Client: The target is preprotein translocase subunit SecB from Peptoniphilus: MEKKNIDGIINFEDYRVLEVSYKLNKEFYPEDAINIKFDLGHGYQISDDQMLVQYGVKVFENAEKQNFPFEIKVIIEGLFTTKDSNVDFEKFLPNALAILFPYIRSIVSTYTAVANIAPLNLPTINTIQYLEDSKDKGEHLEDF

The starting minibinder is: MSELLTLKELFEIFKKEGYDHAIAFDGDLSEEEIKQKLINMGFDLEKVDYEMFIVKEDQEFIGVLIR

In silico complex, binder last:
């Protein structure tokens, strides 16, 4: 899979996994249907020619109290760089999150598969809408 | 105990030994940094039964199993 740059101005260099937390709900009792419930969180730090972006998901949070089969939290961090010293990195935050989300989706699918659960595939996310909503609600990684 | 495992092998132990938590941390963290993170997550490390493993996939992680 080829790494992407953003409009030739911002380069995605790599990502790393900061944390994956999987908790089995041993008290889970089967029901007819369970809709996927998840929340997103992000953070970023900007310096000179770099932006670090953290992006995370919590799936089935509080599984034991809400009778979900498990819960999983994934947090990754991406590194984005530029050769243009005048770039406004914050303008590209939506693009950076969109680049990172497929990795989160892949990690969730892989962990659920190795846990002998059908692979869980997160739906497509409107990153622009997420960021607008997070500004109003204060959805930041510090609360994850 | 510390072993070099794949992710699949980690979850085989998880299931066979009856763990209910599996947490992967950045492989660059020290054991003490990981313990502090577990304490901050609300674990009482003197009461829980936990083990740490080195997990090698595309990246190296420290995997913690807790029961």
């Amino acid at each position: 899979m080829e790494k992407k740059n953003i409009d030739g101005i911002i380069n995605f260099e790599d990502y790393r996994v900061l944390e994956v937390s999987y908790k089995l709900n041993k008290e889970f009792y089967p029901e007819d249907a369970i809709n996927i419930k998840f929340d997103l969180g992000h953070g970023y730090q900007i310096s000179d020619d770099q932006m670090l972006v953290q992006y995370g998901v919590k799936v089935f949070e509080n599984a034991e109290k809400q009778n979900f089969p498990f819960e999983i939290k994934v947090i990754i961090e991406g590194l984005f760089t530029t050769k243009d010293s005048n770039v406004d990195f914050e303008k590209f935050l939506p693009n950076a999150l969109a680049i990172l989300f497929p990795y989160i989706r892949s990690i969730v699918s892989t962990y659920t598969a190795v846990a002998n659960i059908a692979p869980l595939n997160l739906p497509t996310i409107n990153t622009i809408q997420y960021l607008e909503d997070s500004k109003d609600k204060g959805e930041h990684l510090e609360d994850f | 105990m510390s072993e070099l495992l794949t992710l699949k092998e980690l979850f085989e132990i998880f299931k066979k030994e009856g763990y209910d938590h599996a947490i992967a941390f950045d492989g660059d963290l020290s054991e003490e940094e990981i313990k502090q993170k577990l304490i901050n997550m609300g674990f009482d490390l003197e009461k829980v039964d936990y083990e740490m493993f080195i997990v090698k996939e595309d990246q190296e992680f420290i995997g913690v199993l807790i029961r």

Consultant: Every structure and binding outcome here is a computed prediction, with nothing measured.

Client: What does K15G do in the binder's first helix?

Consultant: It is predicted to weaken binding greatly, and no reliable pose emerges. Lys15 hydrogen-bonds to the target's Asn116. Glycine cannot make that side-chain bond and may also destabilize the helix.

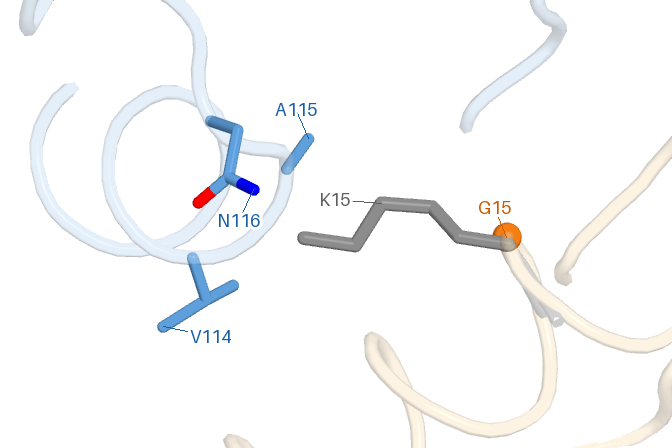
K15G overlaid on the starting pose near Val114, Ala115 and Asn116, with the old side chain gray, the new one orange and target residues blue. Here and below, any dashes link polar atoms that lie close in one sampled model; the discussion ignores those that don't recur across predictions.

Client: How about F14S with A24G?

Consultant: This variant is far less likely to bind, by the model, and its placement is uncertain. Phe14, in the first helix, rests against the target's Tyr22 and Leu24, while Ala24, in the first strand, pairs backbones with the target's Val20. Lost packing or a floppier strand could be responsible.

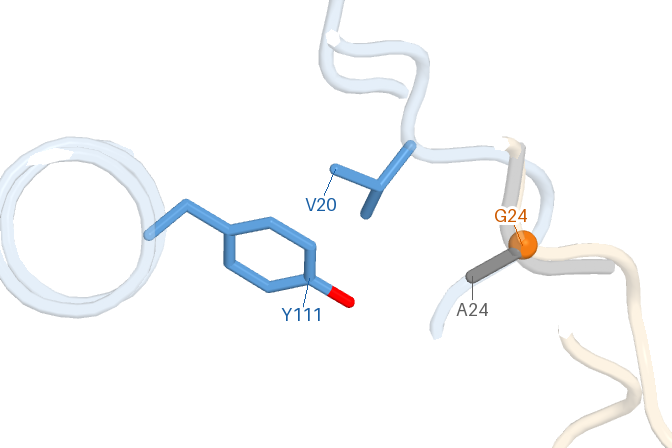
A24G beside the target's Val20 and Tyr111.

Client: And F11T, in the first helix?

Consultant: It is a much poorer predicted binder, with no dependable pose. Phe11 nestles among the target's Tyr22, Tyr111, Val114 and Ala115. Threonine is probably too small and polar to fill that hydrophobic patch.

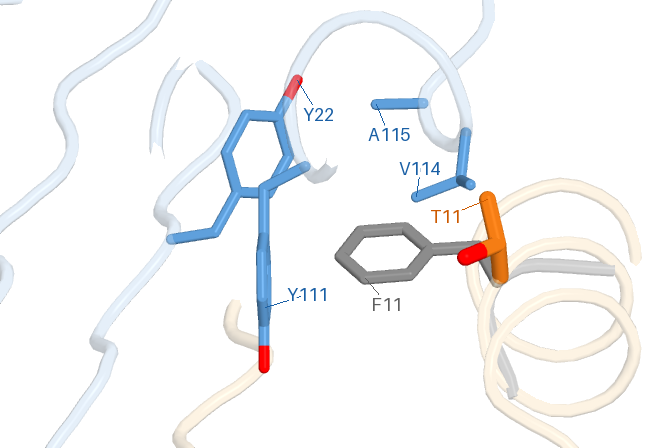
F11T overlaid on the starting pose by the target's Tyr22, Tyr111, Val114 and Ala115.

Client: What happens with K15V and H21R?

Consultant: The modelled interface deteriorates sharply. Val15 loses the bond to the target's Asn116. On the first strand, Arg21 lies against the target's Lys23 as histidine does, but brings two positive charges together. Either mutation could be costly.

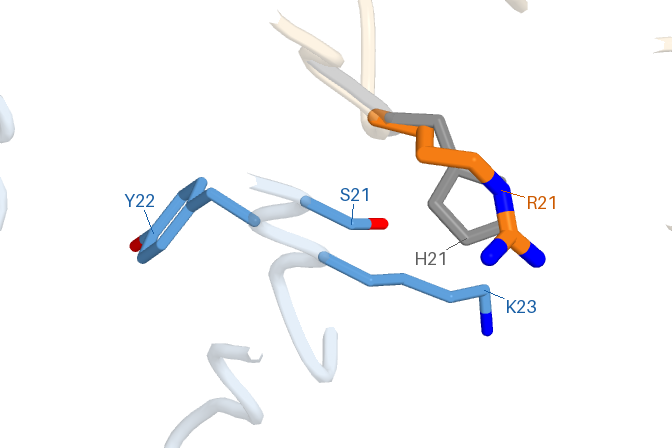
H21R opposite the target's Ser21, Tyr22 and Lys23.

Client: What about D26F, further along that strand?

Consultant: It is predicted to bind more weakly. Asp26 forms a salt bridge with the target's Arg16, whereas phenylalanine leans on Val17, Glu19 and Val20. The binder's Gln59 gains packing on Val17 but loses a hydrogen bond to the target's Tyr15, and the Lys15 bond goes too. The new packing apparently fails to cover these losses.

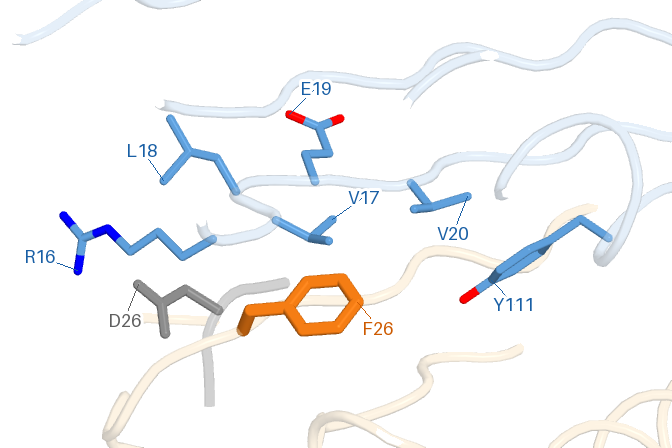
D26F with the target's Arg16 through Val20 and Tyr111.

Client: How does F11I fare?

Consultant: Predicted binding weakens greatly, without a trustworthy pose. Isoleucine is hydrophobic, yet fails as threonine does. The patch around the target's Tyr22 and Tyr111 may need a broad ring, and both replacements are beta-branched, which suits helices less well.

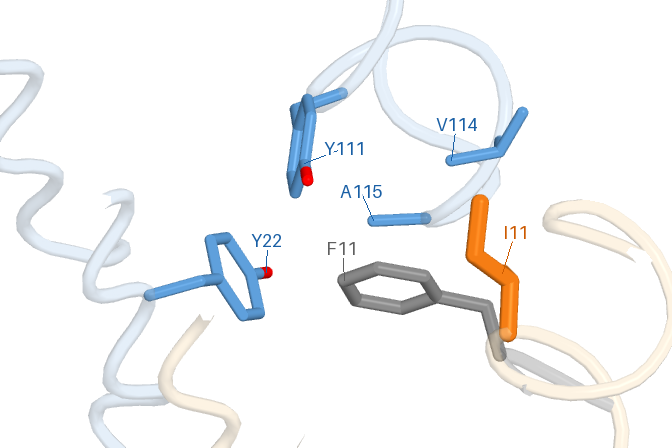
F11I overlaid on the starting pose near the target's Tyr22, Tyr111, Val114 and Ala115.

Client: Take F14W together with D26S.

Consultant: Binding becomes far less likely, by the model, which cannot place this variant confidently. Tryptophan may crowd the target's Tyr22 and Leu24, and serine cannot keep the salt bridge to Arg16. Their effects cannot be separated.

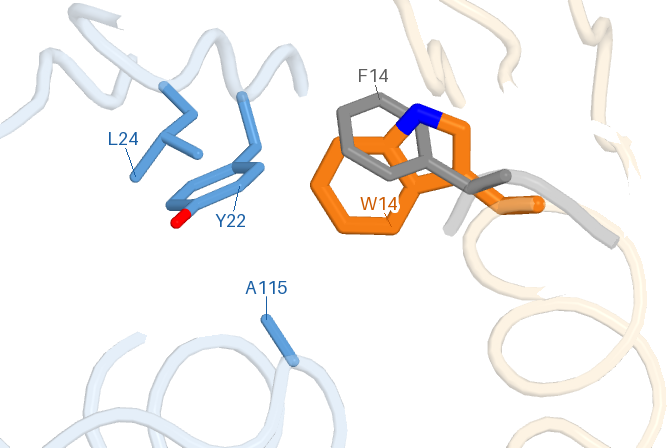
F14W next to the target's Tyr22, Leu24 and Ala115.

Client: And D26M?

Consultant: That is a poorer predicted binder. Methionine lies against the target's Arg16 and Leu18, but this flexible, neutral contact seems a poor exchange for the salt bridge.

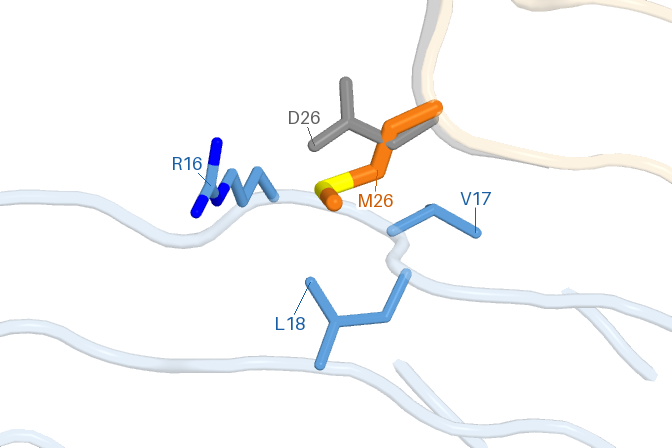
D26M alongside the target's Arg16, Val17 and Leu18.

Client: What does I34V do in the second helix?

Consultant: It is predicted to strengthen binding, so this variant becomes the working design. Neither isoleucine nor the smaller valine steadily touches the target, and the contacts do not explain the gain.

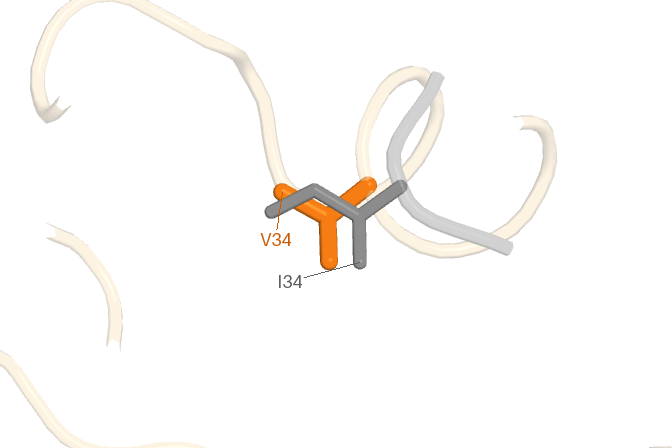
I34V, with no target residue close enough to be drawn.

Client: What about A24K?

Consultant: The modelled interface deteriorates badly, leaving no reliable pose. Lysine could in principle keep alanine's backbone pairing with the target's Val20, so the likely trouble is a charged side chain beside nonpolar Val20 and the ring of Tyr111.

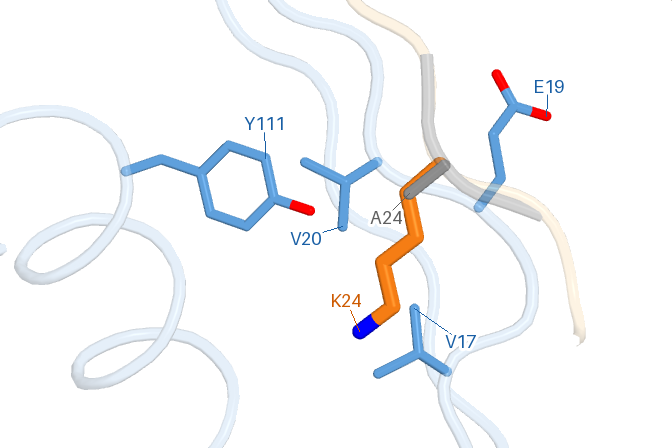
A24K overlaid on the working design's pose near the target's Val17, Glu19, Val20 and Tyr111.

Client: How does D26R compare?

Consultant: It is predicted to bind more weakly. Arg26 touches the target's Arg16 and Leu18 and pairs backbones with Leu18, while the binder's Asp28 takes over the salt bridge. Repulsion between the two arginines plausibly outweighs those gains.

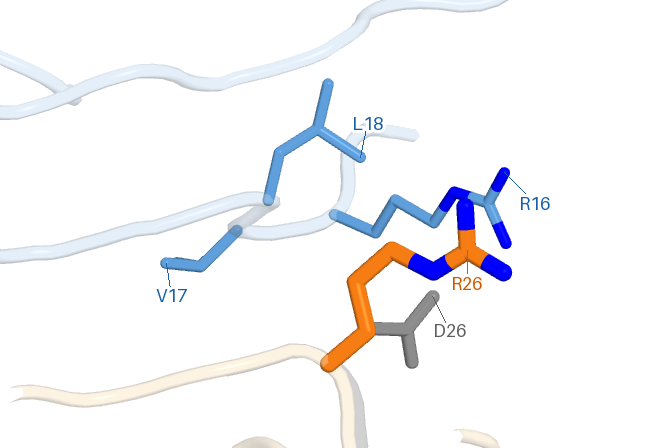
D26R by the target's Arg16, Val17 and Leu18.

Client: And F14M with D26P?

Consultant: The modelled interface improves, and both mutations join the working design. Met14 keeps contact with the target's Tyr22 but not Leu24, and Pro26 trades the salt bridge for packing on Leu18. The binder's Lys15, Gly18 and Phe25 also lose contacts, so the gain is hard to explain. Proline may steady the strand's end, but neither mutation can be credited alone.

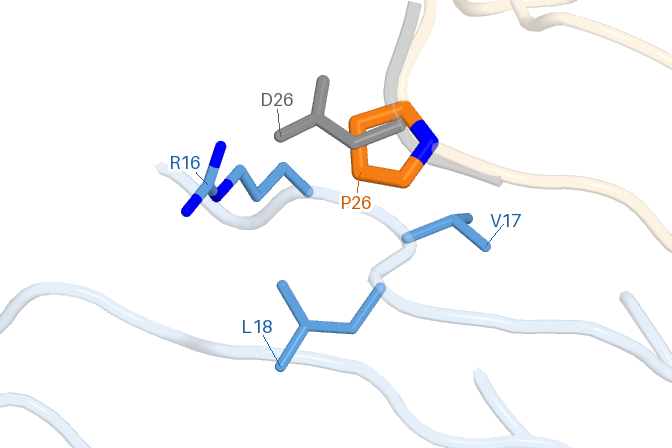
D26P near the target's Arg16, Val17 and Leu18.

Client: What comes of H21D?

Consultant: It is predicted to weaken binding severely, with no convincing pose. His21 now hydrogen-bonds to the target's Ser21 and packs against Lys23. Aspartate might be expected to attract that lysine, but it lacks the ring's packing surface and tends to be a poor strand former.

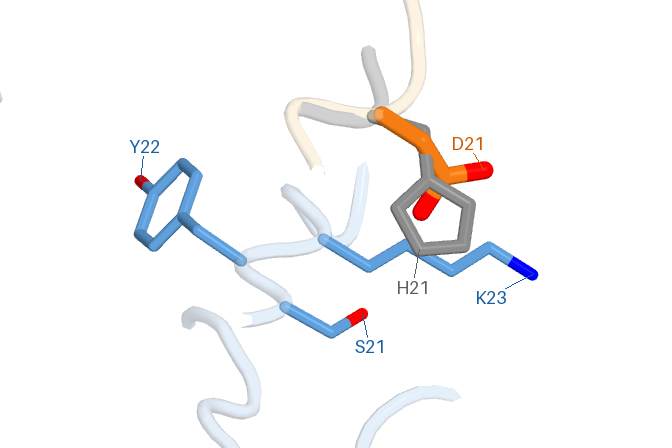
H21D overlaid on the working design's pose opposite the target's Ser21, Tyr22 and Lys23.

Client: How about M14S with Q59P?

Consultant: The pair makes a far poorer predicted binder, whose pose is uncertain. Serine offers little to replace Met14 against the target's Tyr22. Gln59, in a loop, hydrogen-bonds to the backbone of the target's Tyr15 and Val17, and proline has no donor for such bonds. Either loss could matter.

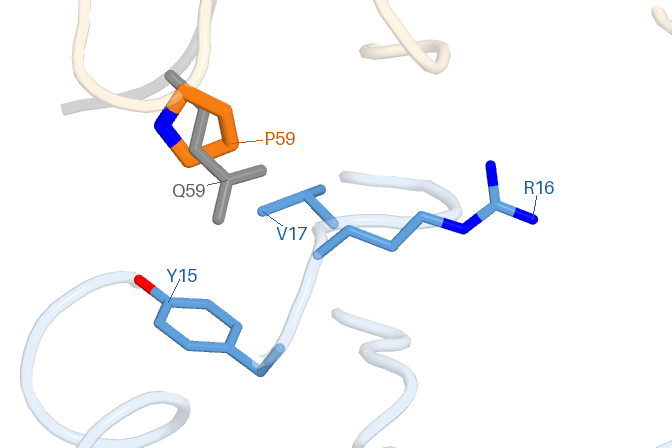
Q59P overlaid on the working design's pose beside the target's Tyr15, Arg16 and Val17.

Client: And L7G with D58N?

Consultant: This variant is predicted to bind much more weakly. Leu7, in the first helix, covers the target's Tyr111 and Val114, whereas glycine only grazes Val114. Loop position 58 has no steady contact before or after. Elsewhere, the binder's Gly18, Phe25 and Gln59 gain contacts, though Gln59 loses its bond to Tyr15. Removing leucine is the likelier cause, but it is not isolated.

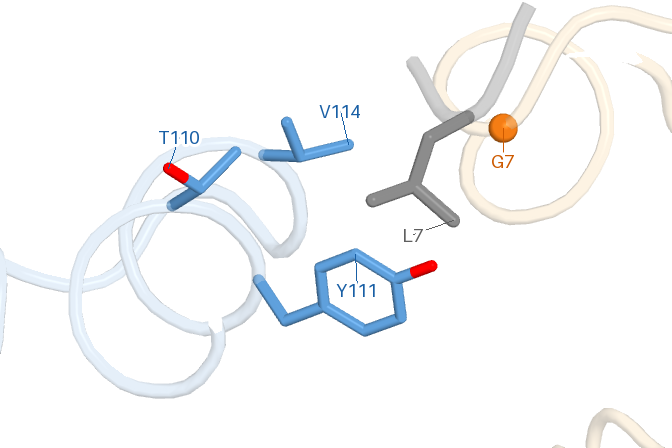
L7G facing the target's Thr110, Tyr111 and Val114.

Client: What about L7K with F61L?

Consultant: By the model, it is much less likely to bind, and no firm pose appears. Lysine would bring charge to the hydrophobic spot Leu7 covers. Phe61, in the third strand, only brushes the target's Tyr111, although shrinking it could disturb the binder's own fold.

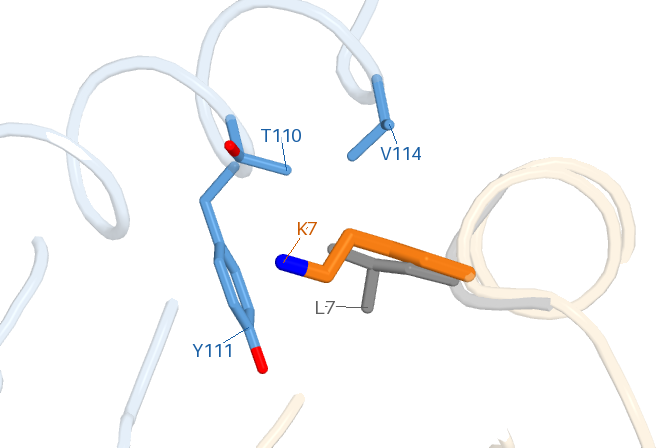
L7K overlaid on the working design's pose near the target's Thr110, Tyr111 and Val114.

Client: What does A24F do?

Consultant: It is predicted to bind more tightly and is carried into the working design. Phe24 keeps the backbone pairing with the target's Val20 and adds packing on Val20 and Tyr111. The binder's Phe25 now meets Glu19, and Gln59 and Phe61 meet Val17, although Gln59 loses its bond to Tyr15. The ring probably fills hydrophobic space that alanine leaves open and lysine does not suit.

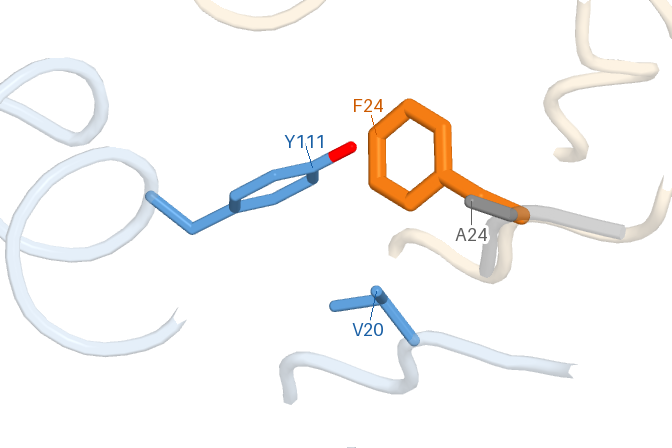
A24F beside the target's Val20 and Tyr111.

Client: And F61M?

Consultant: Predicted binding is essentially unchanged, so the working design keeps Phe61. Methionine rests on the target's Val17 just as phenylalanine does. The binder's Asp58 and Gln59 gain hydrogen bonds to Tyr15, and Gln59 shifts its packing from Val17 to Arg16, without net benefit.

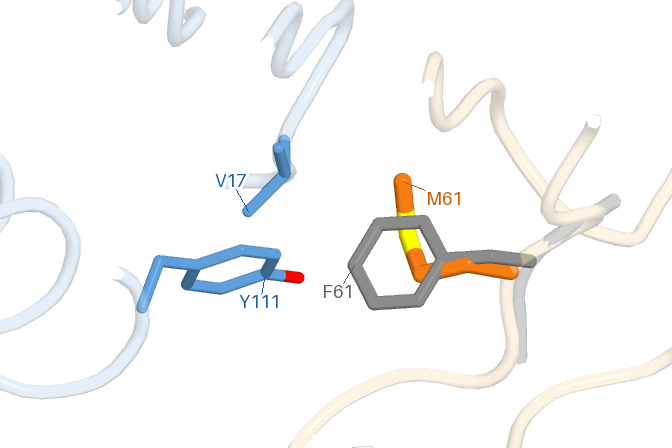
F61M near the target's Val17 and Tyr111.

Client: Which design is best overall?

Consultant: The one carrying F14M, A24F, D26P and I34V is a far better predicted binder than the start, with a confidently modelled interface. Its sequence is: MSELLTLKELFEIMKKEGYDHAIFFPGDLSEEEVKQKLINMGFDLEKVDYEMFIVKEDQEFIGVLIR

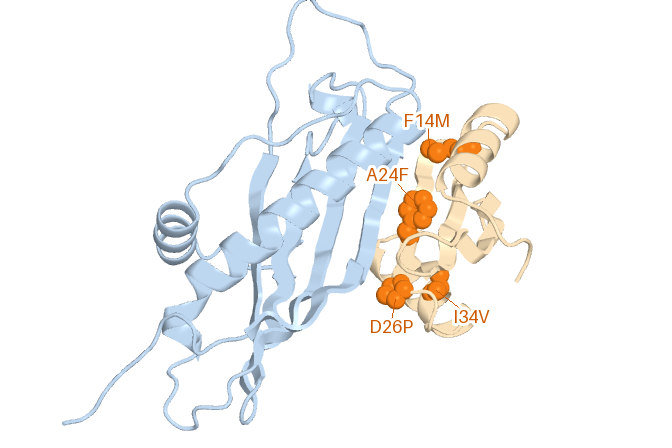
The final complex, with the target pale blue, the binder pale orange and side chains that differ from the start as orange spheres.

Client: What does this target want from a binder?

Consultant: The predictions favor a strand whose residues 20, 22 and 24 pair backbones with the target's Leu24, Tyr22 and Val20, backed by hydrophobic side chains over Tyr22, Tyr111, Val114 and Ala115. Phenylalanine is preferred at binder positions 11 and 24, with Leu7 and Met14 alongside. His21 suits the target's Ser21 and Lys23, Gln59 bonds to the backbone of Val17, and position 61 accepts phenylalanine or methionine. Pro26 is favored in combination with Met14, and Val34 helps for unclear reasons.

The predictions argue against threonine or isoleucine at 11, glycine at 15, aspartate at 21, lysine at 24, and phenylalanine, methionine or arginine in place of Asp26. Glycine or lysine at 7, serine or tryptophan at 14, arginine at 21 and proline at 59 also look unfavorable, though that evidence comes only from paired mutations.